Client: What is the target, and where does the binder sit on it?

Consultant: It is a bacterial HPr domain-containing protein. The site is a mostly helical surface, with a hydrophobic patch bordered by basic side chains and polar loop residues.

Client: Here is the target sequence: MISQSVTVVNQLGMHARAAAKFVHLATRYQSRVRVARDSREMDGKSIMGILLLAAARGSTITISADGRDESDAVSALVALVESGFGEEAPAAAASEHSETSRSEWGWGPTSGKK

And here is the starting minibinder: MSLEEIFELAAELMRREMKRTIKREVAKADDPEEAARRVTRMYMRRWRKVVREFAEAEAAEAQ

Computed backbone of the complex, before any changes:
């Protein structure tokens, strides 16, 4: 068994969308996955369990896995939480704005009907 | 993932878990129909909350 603590960083926390992503990823692993917040522990492969955990932004959760792929499972799930469940796209945070360079230059219009 | 794709994922996860839970609880129950109804009610209550969250997210995206 391996466990690791991680802080929830996305604005909405482990809400419906985040919970769906978490459970979807967790079910790819054979290991038994558990998620704890404070003294409450839930099945990490149960979407009902994750929703009832209700971990808000700033909460610290402990992800545990027990099985032959336990290290891979914990690593993947921790990375998902650290990424903010893709709701805070770290690499894309600044990319909204290459458009100014592109519009100024333009690679030419879409070829086509005009 | 699009909001619509995440919604479909959430719906599928809820549906599959509800089915498994019904099957398990019905197999153990003295009154199978009552057990199925109880589990369905639990999941439907949570599902309404999930739908509300997605509706709010969709409205914000349309802004």
């Amino acid at each position: 068994m391996i466990s690791q603590s991680v802080t929830v960083v996305n604005q909405l926390g482990m809400h419906a969308r985040a919970a769906a992503k978490f459970v979807h990823l967790a079910t790819r692993y054979q290991s038994r996955v558990r998620v704890a917040r404070d003294s409450r522990e839930m099945d990490g492969k149960s979407i009902m369990g994750i929703l009832l955990l209700a971990a808000a932004r700033g909460s610290t959760i402990t992800i545990s896995a027990d099985g032959r792929d336990e290290s891979d499972a914990v690593s993947a799930l921790v990375a998902l939480v650290e990424s903010g469940f893709g709701e805070e796209a770290p690499a894309a945070a600044a990319s909204e704005h290459s458009e100014t360079s592109r519009s100024e230059w333009g690679w030419g219009p879409t070829s086509g009907k005009k | 993932m699009s909001l619509e794709e995440i919604f479909e994922l959430a719906a599928e996860l809820m549906r599959r878990e509800m089915k498994r839970t019904i099957k398990r609880e019905v197999a153990k129950a003295d009154d199978p129909e009552e057990a199925a109804r109880r589990v369905t009610r639990m999941y439907m209550r949570r599902w309404r909350k999930v739908v509300r969250e997605f509706a709010e997210a969709e409205a914000a995206e349309a802004q």

How do they meet?

Consultant: Every structure and binding outcome here is computed by a prediction model, not measured. On the binder's first helix, L3 and I6 lie against target R17, L9 and L13 share target A20, and E17 hydrogen-bonds to target S46 and the I47 backbone. On its second helix, Y43 and R46 cover target M48, while V50, E53 and F54 surround target A16. Each step makes swaps in the best binder so far, the parent sequence.

Client: What does R46P+F54I do to binding?

Consultant: It greatly weakens predicted binding. In the parent sequence, R46 rests on target M48 and L51, and F54 on target A16 and R17; the variant has no reliable placement. Proline probably disrupts the second helix, though losing the aromatic ring may also matter.

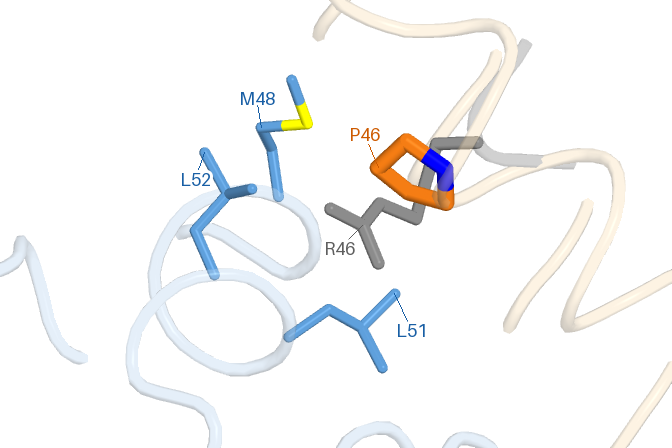
R46P beside target M48, L51 and L52, with the old side chain gray, the new one orange and target residues blue. These views use one predicted model apiece and draw its polar contacts as dashes; the description keeps to bonds found in a majority of the models.

Client: Does the I6D variant represent an improvement in binding?

Consultant: Yes, a predicted improvement. On the first helix, isoleucine simply lies against target R17 and K21, whereas aspartate forms salt bridges with both. A negative charge appears to suit this basic edge, and I6D joins the parent sequence.

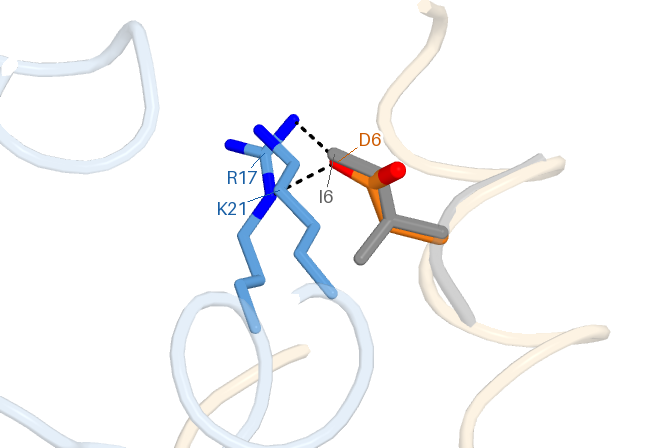
I6D beside target R17 and K21.

Client: What happens to affinity when D6W is introduced?

Consultant: Predicted affinity falls sharply. The aspartate that pairs with target R17 and K21 is gone, and no dependable binding arrangement emerges. Lost charge and added bulk are both plausible causes, so D6 stays.

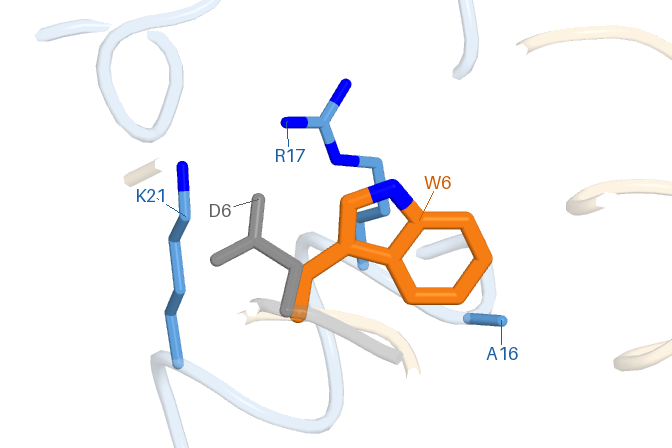
D6W, laid onto the earlier design's pose, near target A16, R17 and K21.

Client: Tighter or looser binding after L9Y?

Consultant: Much looser, as modelled. Tyrosine touches target A20 and H24 from the first helix, just as leucine does. Binder L13, however, loses target A20, even as binder M1 and D6 gain contact with target H24 and K21, respectively. The large ring may disturb its neighbour's fit.

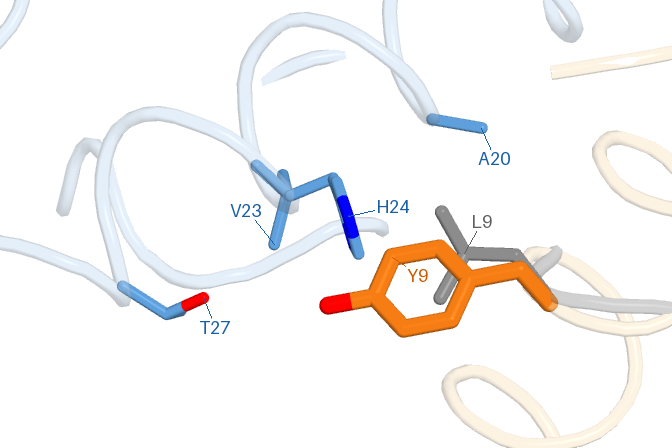
L9Y near target A20, V23, H24 and T27, with the old binder laid onto the new pose.

Client: Can you tell me whether V50Y damages the interface?

Consultant: Yes, binding is expected to suffer badly. Valine on the second helix sits against target A16, but tyrosine meets target M48 and L51, and the binder docks differently. That suggests the original arrangement has no room for a ring here.

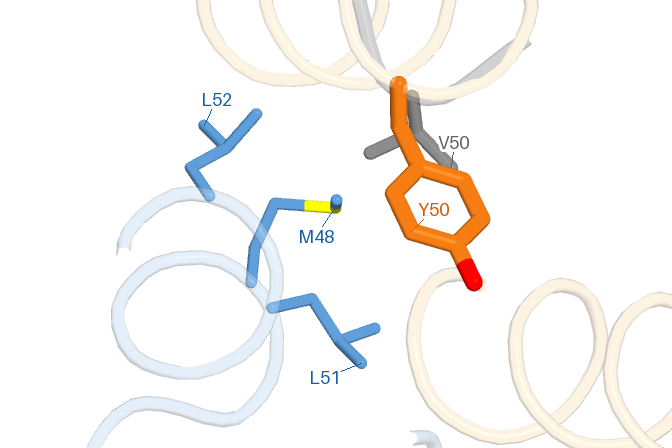
V50Y near target M48, L51 and L52, with the old binder laid onto the new pose.

Client: What does L9I+E17D do to binding?

Consultant: It strengthens predicted binding. The binder shifts, and I9 keeps target H24 while leaving A20. Binder D17, like the glutamate before it, hydrogen-bonds to target S46 and the backbone of I47 and M48. A shorter acid may make those bonds with less flexibility to give up, but neither swap can be credited alone. Both carry forward alongside I6D.

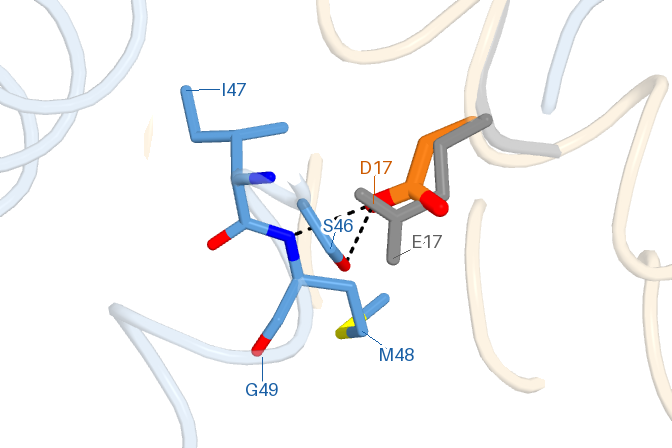
E17D near target S46, I47 and M48, with the old binder laid onto the new pose.

Client: Is the Q63Y variant an improvement?

Consultant: No, a predicted regression. This is the binder's terminal residue, and neither glutamine nor tyrosine stays in touch with the target. The binder moves, but the contacts do not explain the loss.

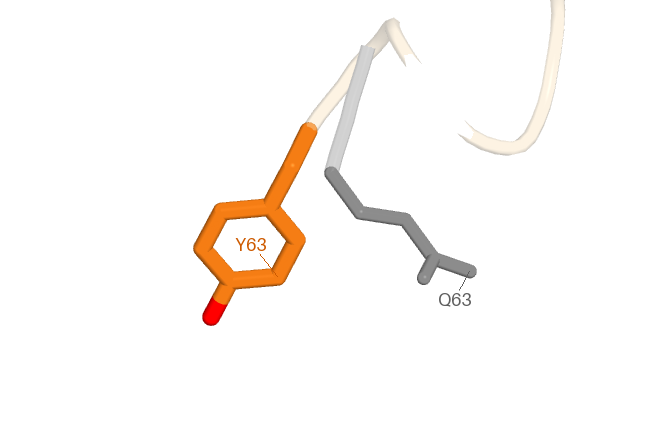
Q63Y, with the old binder laid onto the new pose and no target residue close enough to draw.

Client: What happens to affinity with E53Q?

Consultant: Computed affinity holds about steady. Despite a shift in position, glutamine keeps the glutamate's contact with target A16 and its hydrogen bond to that backbone. The charge therefore seems dispensable at this second-helix position. With no clear gain, the parent sequence keeps E53.

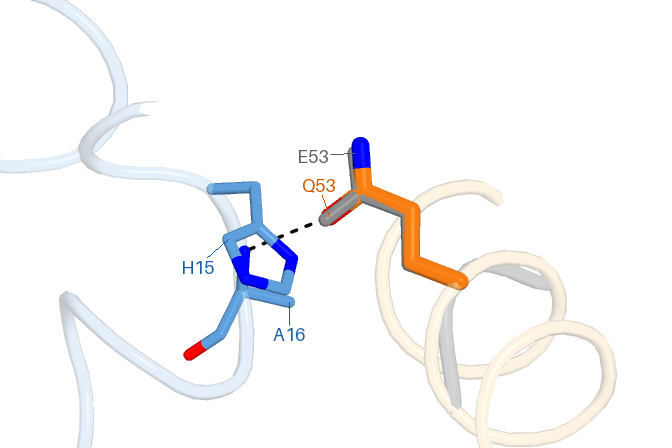
E53Q near target H15 and A16, with the old binder laid onto the new pose.

Client: Tighter or looser after D17E+T40I?

Consultant: Looser, by prediction. Glutamate still bonds to target S46 and the I47 backbone, but misses the M48 backbone as the binder shifts. Binder F7 picks up target W105, while binder position 40 makes no lasting contact either way. This fits a preference for the shorter acid, although T40I could contribute.

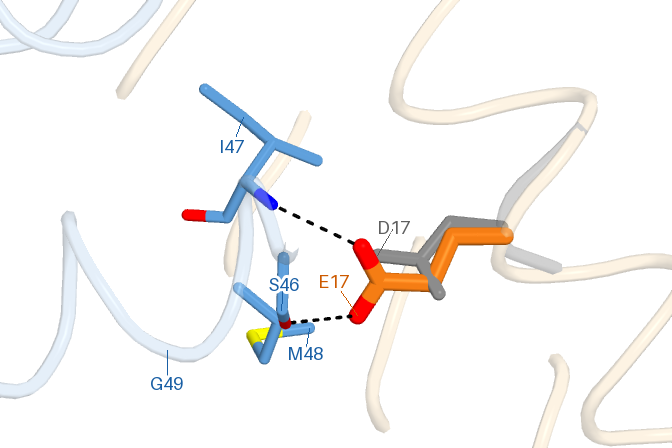
D17E near target S46, I47 and M48, with the old binder laid onto the new pose.

Client: Would you be able to tell me whether L13I damages the interface?

Consultant: Yes, modelled binding suffers greatly. From the first helix, leucine fits against target A20, V23 and I47. Isoleucine trades target A20 for H24, the binder moves, and its D17 loses the bond to the target's I47 backbone. Both side chains are hydrophobic, so the position of the branch probably matters.

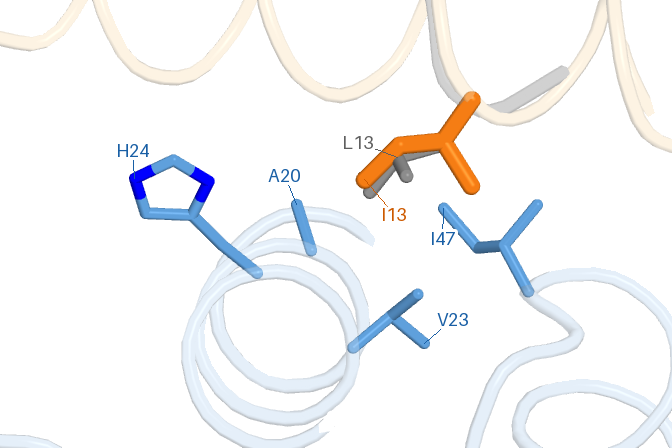
L13I among target A20, V23, H24 and I47.

Client: What does D17P+A59S do to binding?

Consultant: It severely weakens predicted binding, leaving no trustworthy docked structure. Proline cannot reproduce the aspartate's hydrogen bonds to target S46, I47 and M48, and may bend the first helix. Binder A59 has no stable target contact, so D17P is the likelier cause, though it is not isolated.

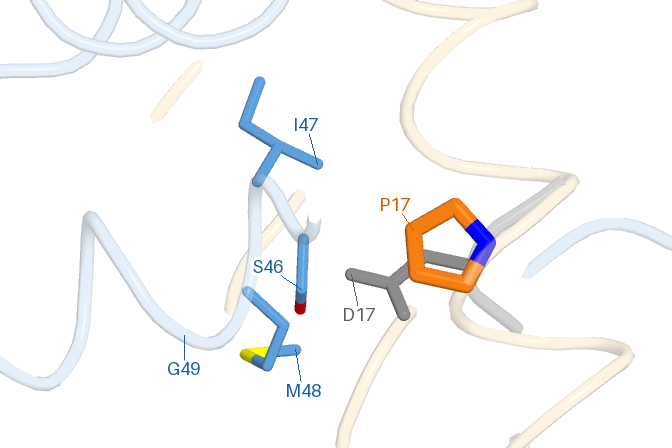
D17P, laid onto the earlier design's pose, near target S46, I47 and M48.

Client: Does M18L+F54Y represent an improvement?

Consultant: No, a large predicted regression. Binder L18 only grazes target M48, and Y54 keeps target R17 but loses A16. In the shifted complex, binder D17 gains packing against target M48, and binder E53 engages target H15. However, target R17 loses its packing with binder D6 and its salt bridge with binder E61. Disruption around that arginine may outweigh the gains.

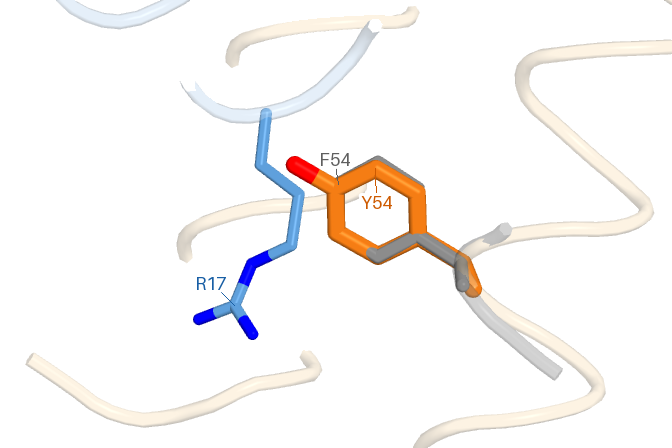
F54Y beside target R17, with the old binder laid onto the new pose.

Client: What happens to affinity when D6Y+V50I is introduced?

Consultant: Predicted affinity falls steeply. Tyrosine lies against target R17 and K21 but cannot keep the aspartate's salt bridge to that arginine. Binder I50 retains target A16 and adds L51 as the pose adjusts. The lost charge is a reasonable suspect, as with D6W, but V50I may share the blame.

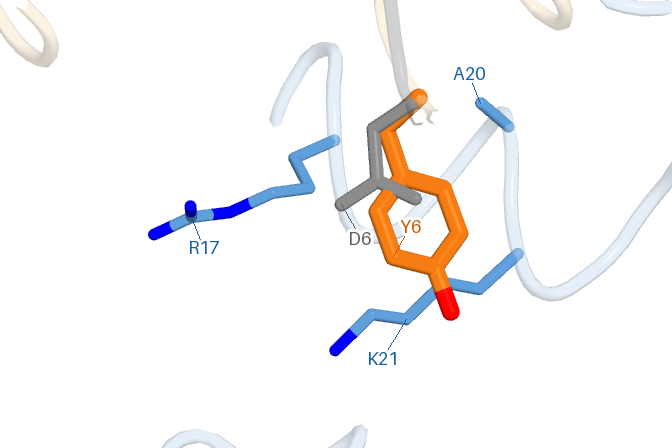
D6Y near target R17, A20 and K21, with the old binder laid onto the new pose.

Client: Tighter or looser binding after D17N+Y43F?

Consultant: Far looser in the prediction, with no convincing bound arrangement. Asparagine removes the charge facing the target's S46 to M48 stretch, and phenylalanine removes the hydroxyl from the ring on target M48. Backbone amides at the start of a helix often favor an acid, which could explain this, but the two effects cannot be separated.

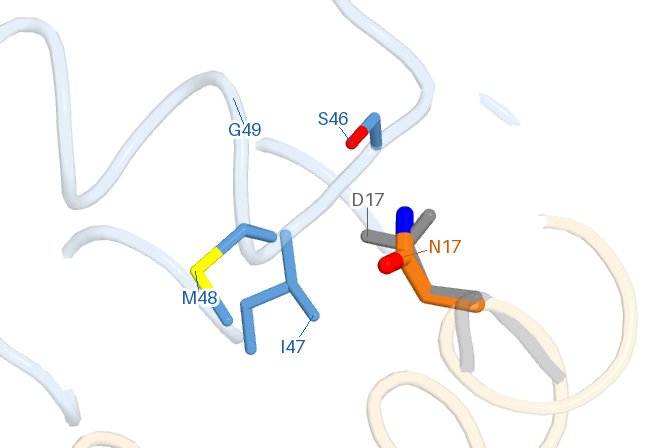
D17N, laid onto the earlier design's pose, near target S46, I47 and M48.

Client: Can you tell me whether L3D+E58N damages the interface?

Consultant: Yes, binding is predicted to suffer heavily. Binder D3 replaces leucine's packing against target R17 with a salt bridge, but the binder shifts and its E61 loses a bridge to the same arginine. Binder position 58 has no persistent contact before or after. Another acid here may merely displace an existing partner while sacrificing hydrophobic contact.

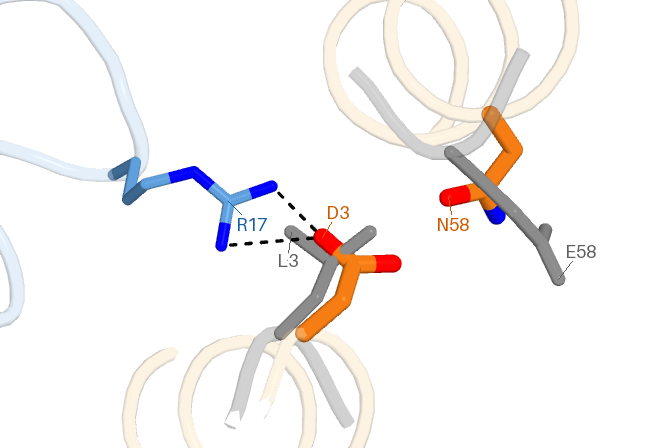
L3D+E58N shown with target R17.

Client: What does M44L+E53M do to binding?

Consultant: It weakens computed binding greatly, and the binder's placement becomes uncertain. Binder M44 has no regular target contact, whereas E53 hydrogen-bonds to the target's A16 backbone. Glutamine can keep that bond and methionine cannot, so polarity probably matters at position 53, though M44L may also play a part.

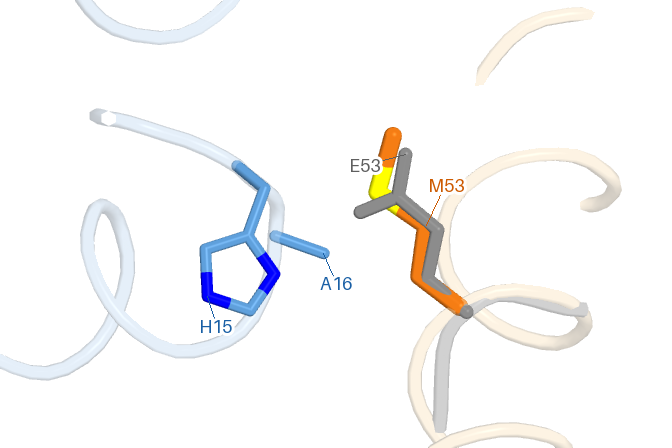
E53M, laid onto the earlier design's pose, near target H15 and A16.

Client: Is S2W+Q63F an improvement in binding?

Consultant: No, a major predicted regression. In the binder's opening loop, serine only brushes target R17, while tryptophan settles against target A16 and R17. The binder shifts, its L3 loses target R17, and its R46 loses target L51. Tryptophan may displace useful packing, but binder F63, despite making no steady contact, could also hurt, as Q63Y does.

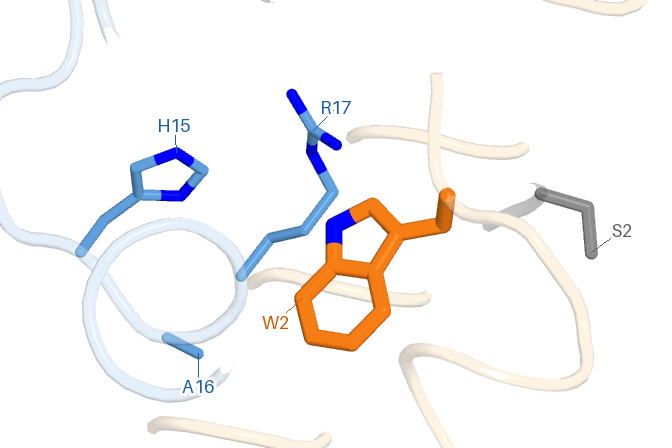
S2W near target H15, A16 and R17, with the old binder laid onto the new pose.

Client: What happens to affinity with R16E+A57L?

Consultant: Predicted affinity rises. Alanine on the second helix has no lasting target contact, but leucine reaches target H15 and R17 as the binder resettles, plausibly extending the packed surface. Binder position 16 stays off the interface, though its charge reversal could help near a basic site. Both swaps enter the parent sequence, with their separate contributions unknown.

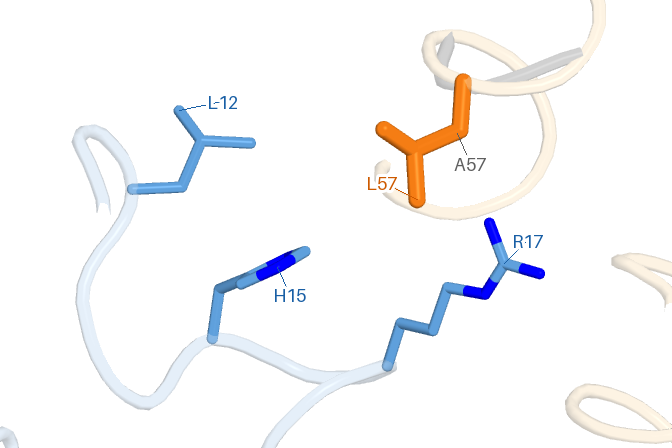
A57L near target L12, H15 and R17, with the old binder laid onto the new pose.

Client: Tighter or looser after E8N+D17T?

Consultant: Much looser, as predicted. Threonine touches target M48 but makes none of the aspartate's hydrogen bonds. The binder slips: its M14 gains target M48, while its L13, Y43 and R46 lose target A20, M48 and L51, respectively. Binder position 8 has no stable contact either way, making the lost bonds the likelier explanation.

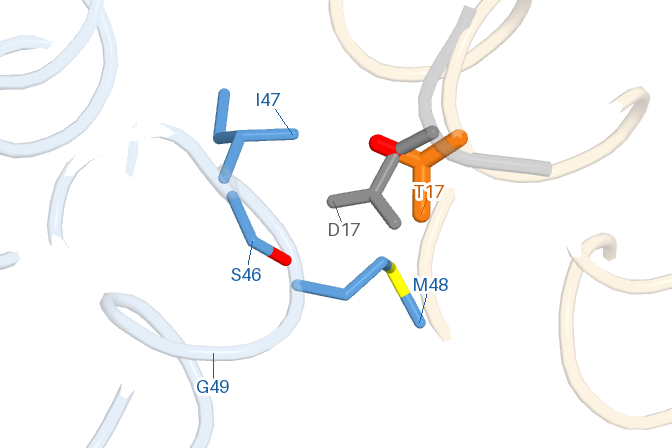
D17T near target S46, I47 and M48.

Client: Which design comes out best overall?

Consultant: The one carrying I6D+L9I+R16E+E17D+A57L. It has a confidently modelled interface and is predicted to bind far better than the start. Its sequence is: MSLEEDFEIAAELMREDMKRTIKREVAKADDPEEAARRVTRMYMRRWRKVVREFAELEAAEAQ

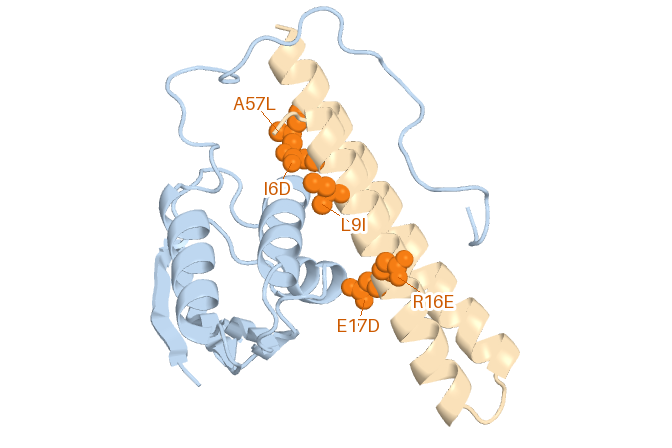
The whole final complex, with the target pale blue, the binder pale orange and side chains that differ from the start as orange spheres.

Client: So what does this target want from a binder?

Consultant: The predictions favor acidic anchors on either side of a closely fitted hydrophobic patch. Binder D6 pairs with target R17 and lies against K21, while binder D17 hydrogen-bonds to target S46 and the I47 and M48 backbone. Between them, the favored design places leucine at 13 against target A20, V23 and I47, a compact aliphatic residue at 9 against target H24, and valine at 50 against target A16.

Around that core, binder M14 meets target I47, and binder Y43 and R46 cover target M48. Binder L3, F54 and L57 surround target R17, with binder E61 adding a salt bridge. Binder position 53 appears to need a hydrogen-bonding side chain, either glutamate or glutamine.

The predictions disfavor large aromatics at binder positions 6, 9 and 50, isoleucine at 13, and tyrosine at 63. Less certainly, because those swaps come in pairs, they also argue against helix prolines, replacing the aspartate at 17, and trading L3 for another acid.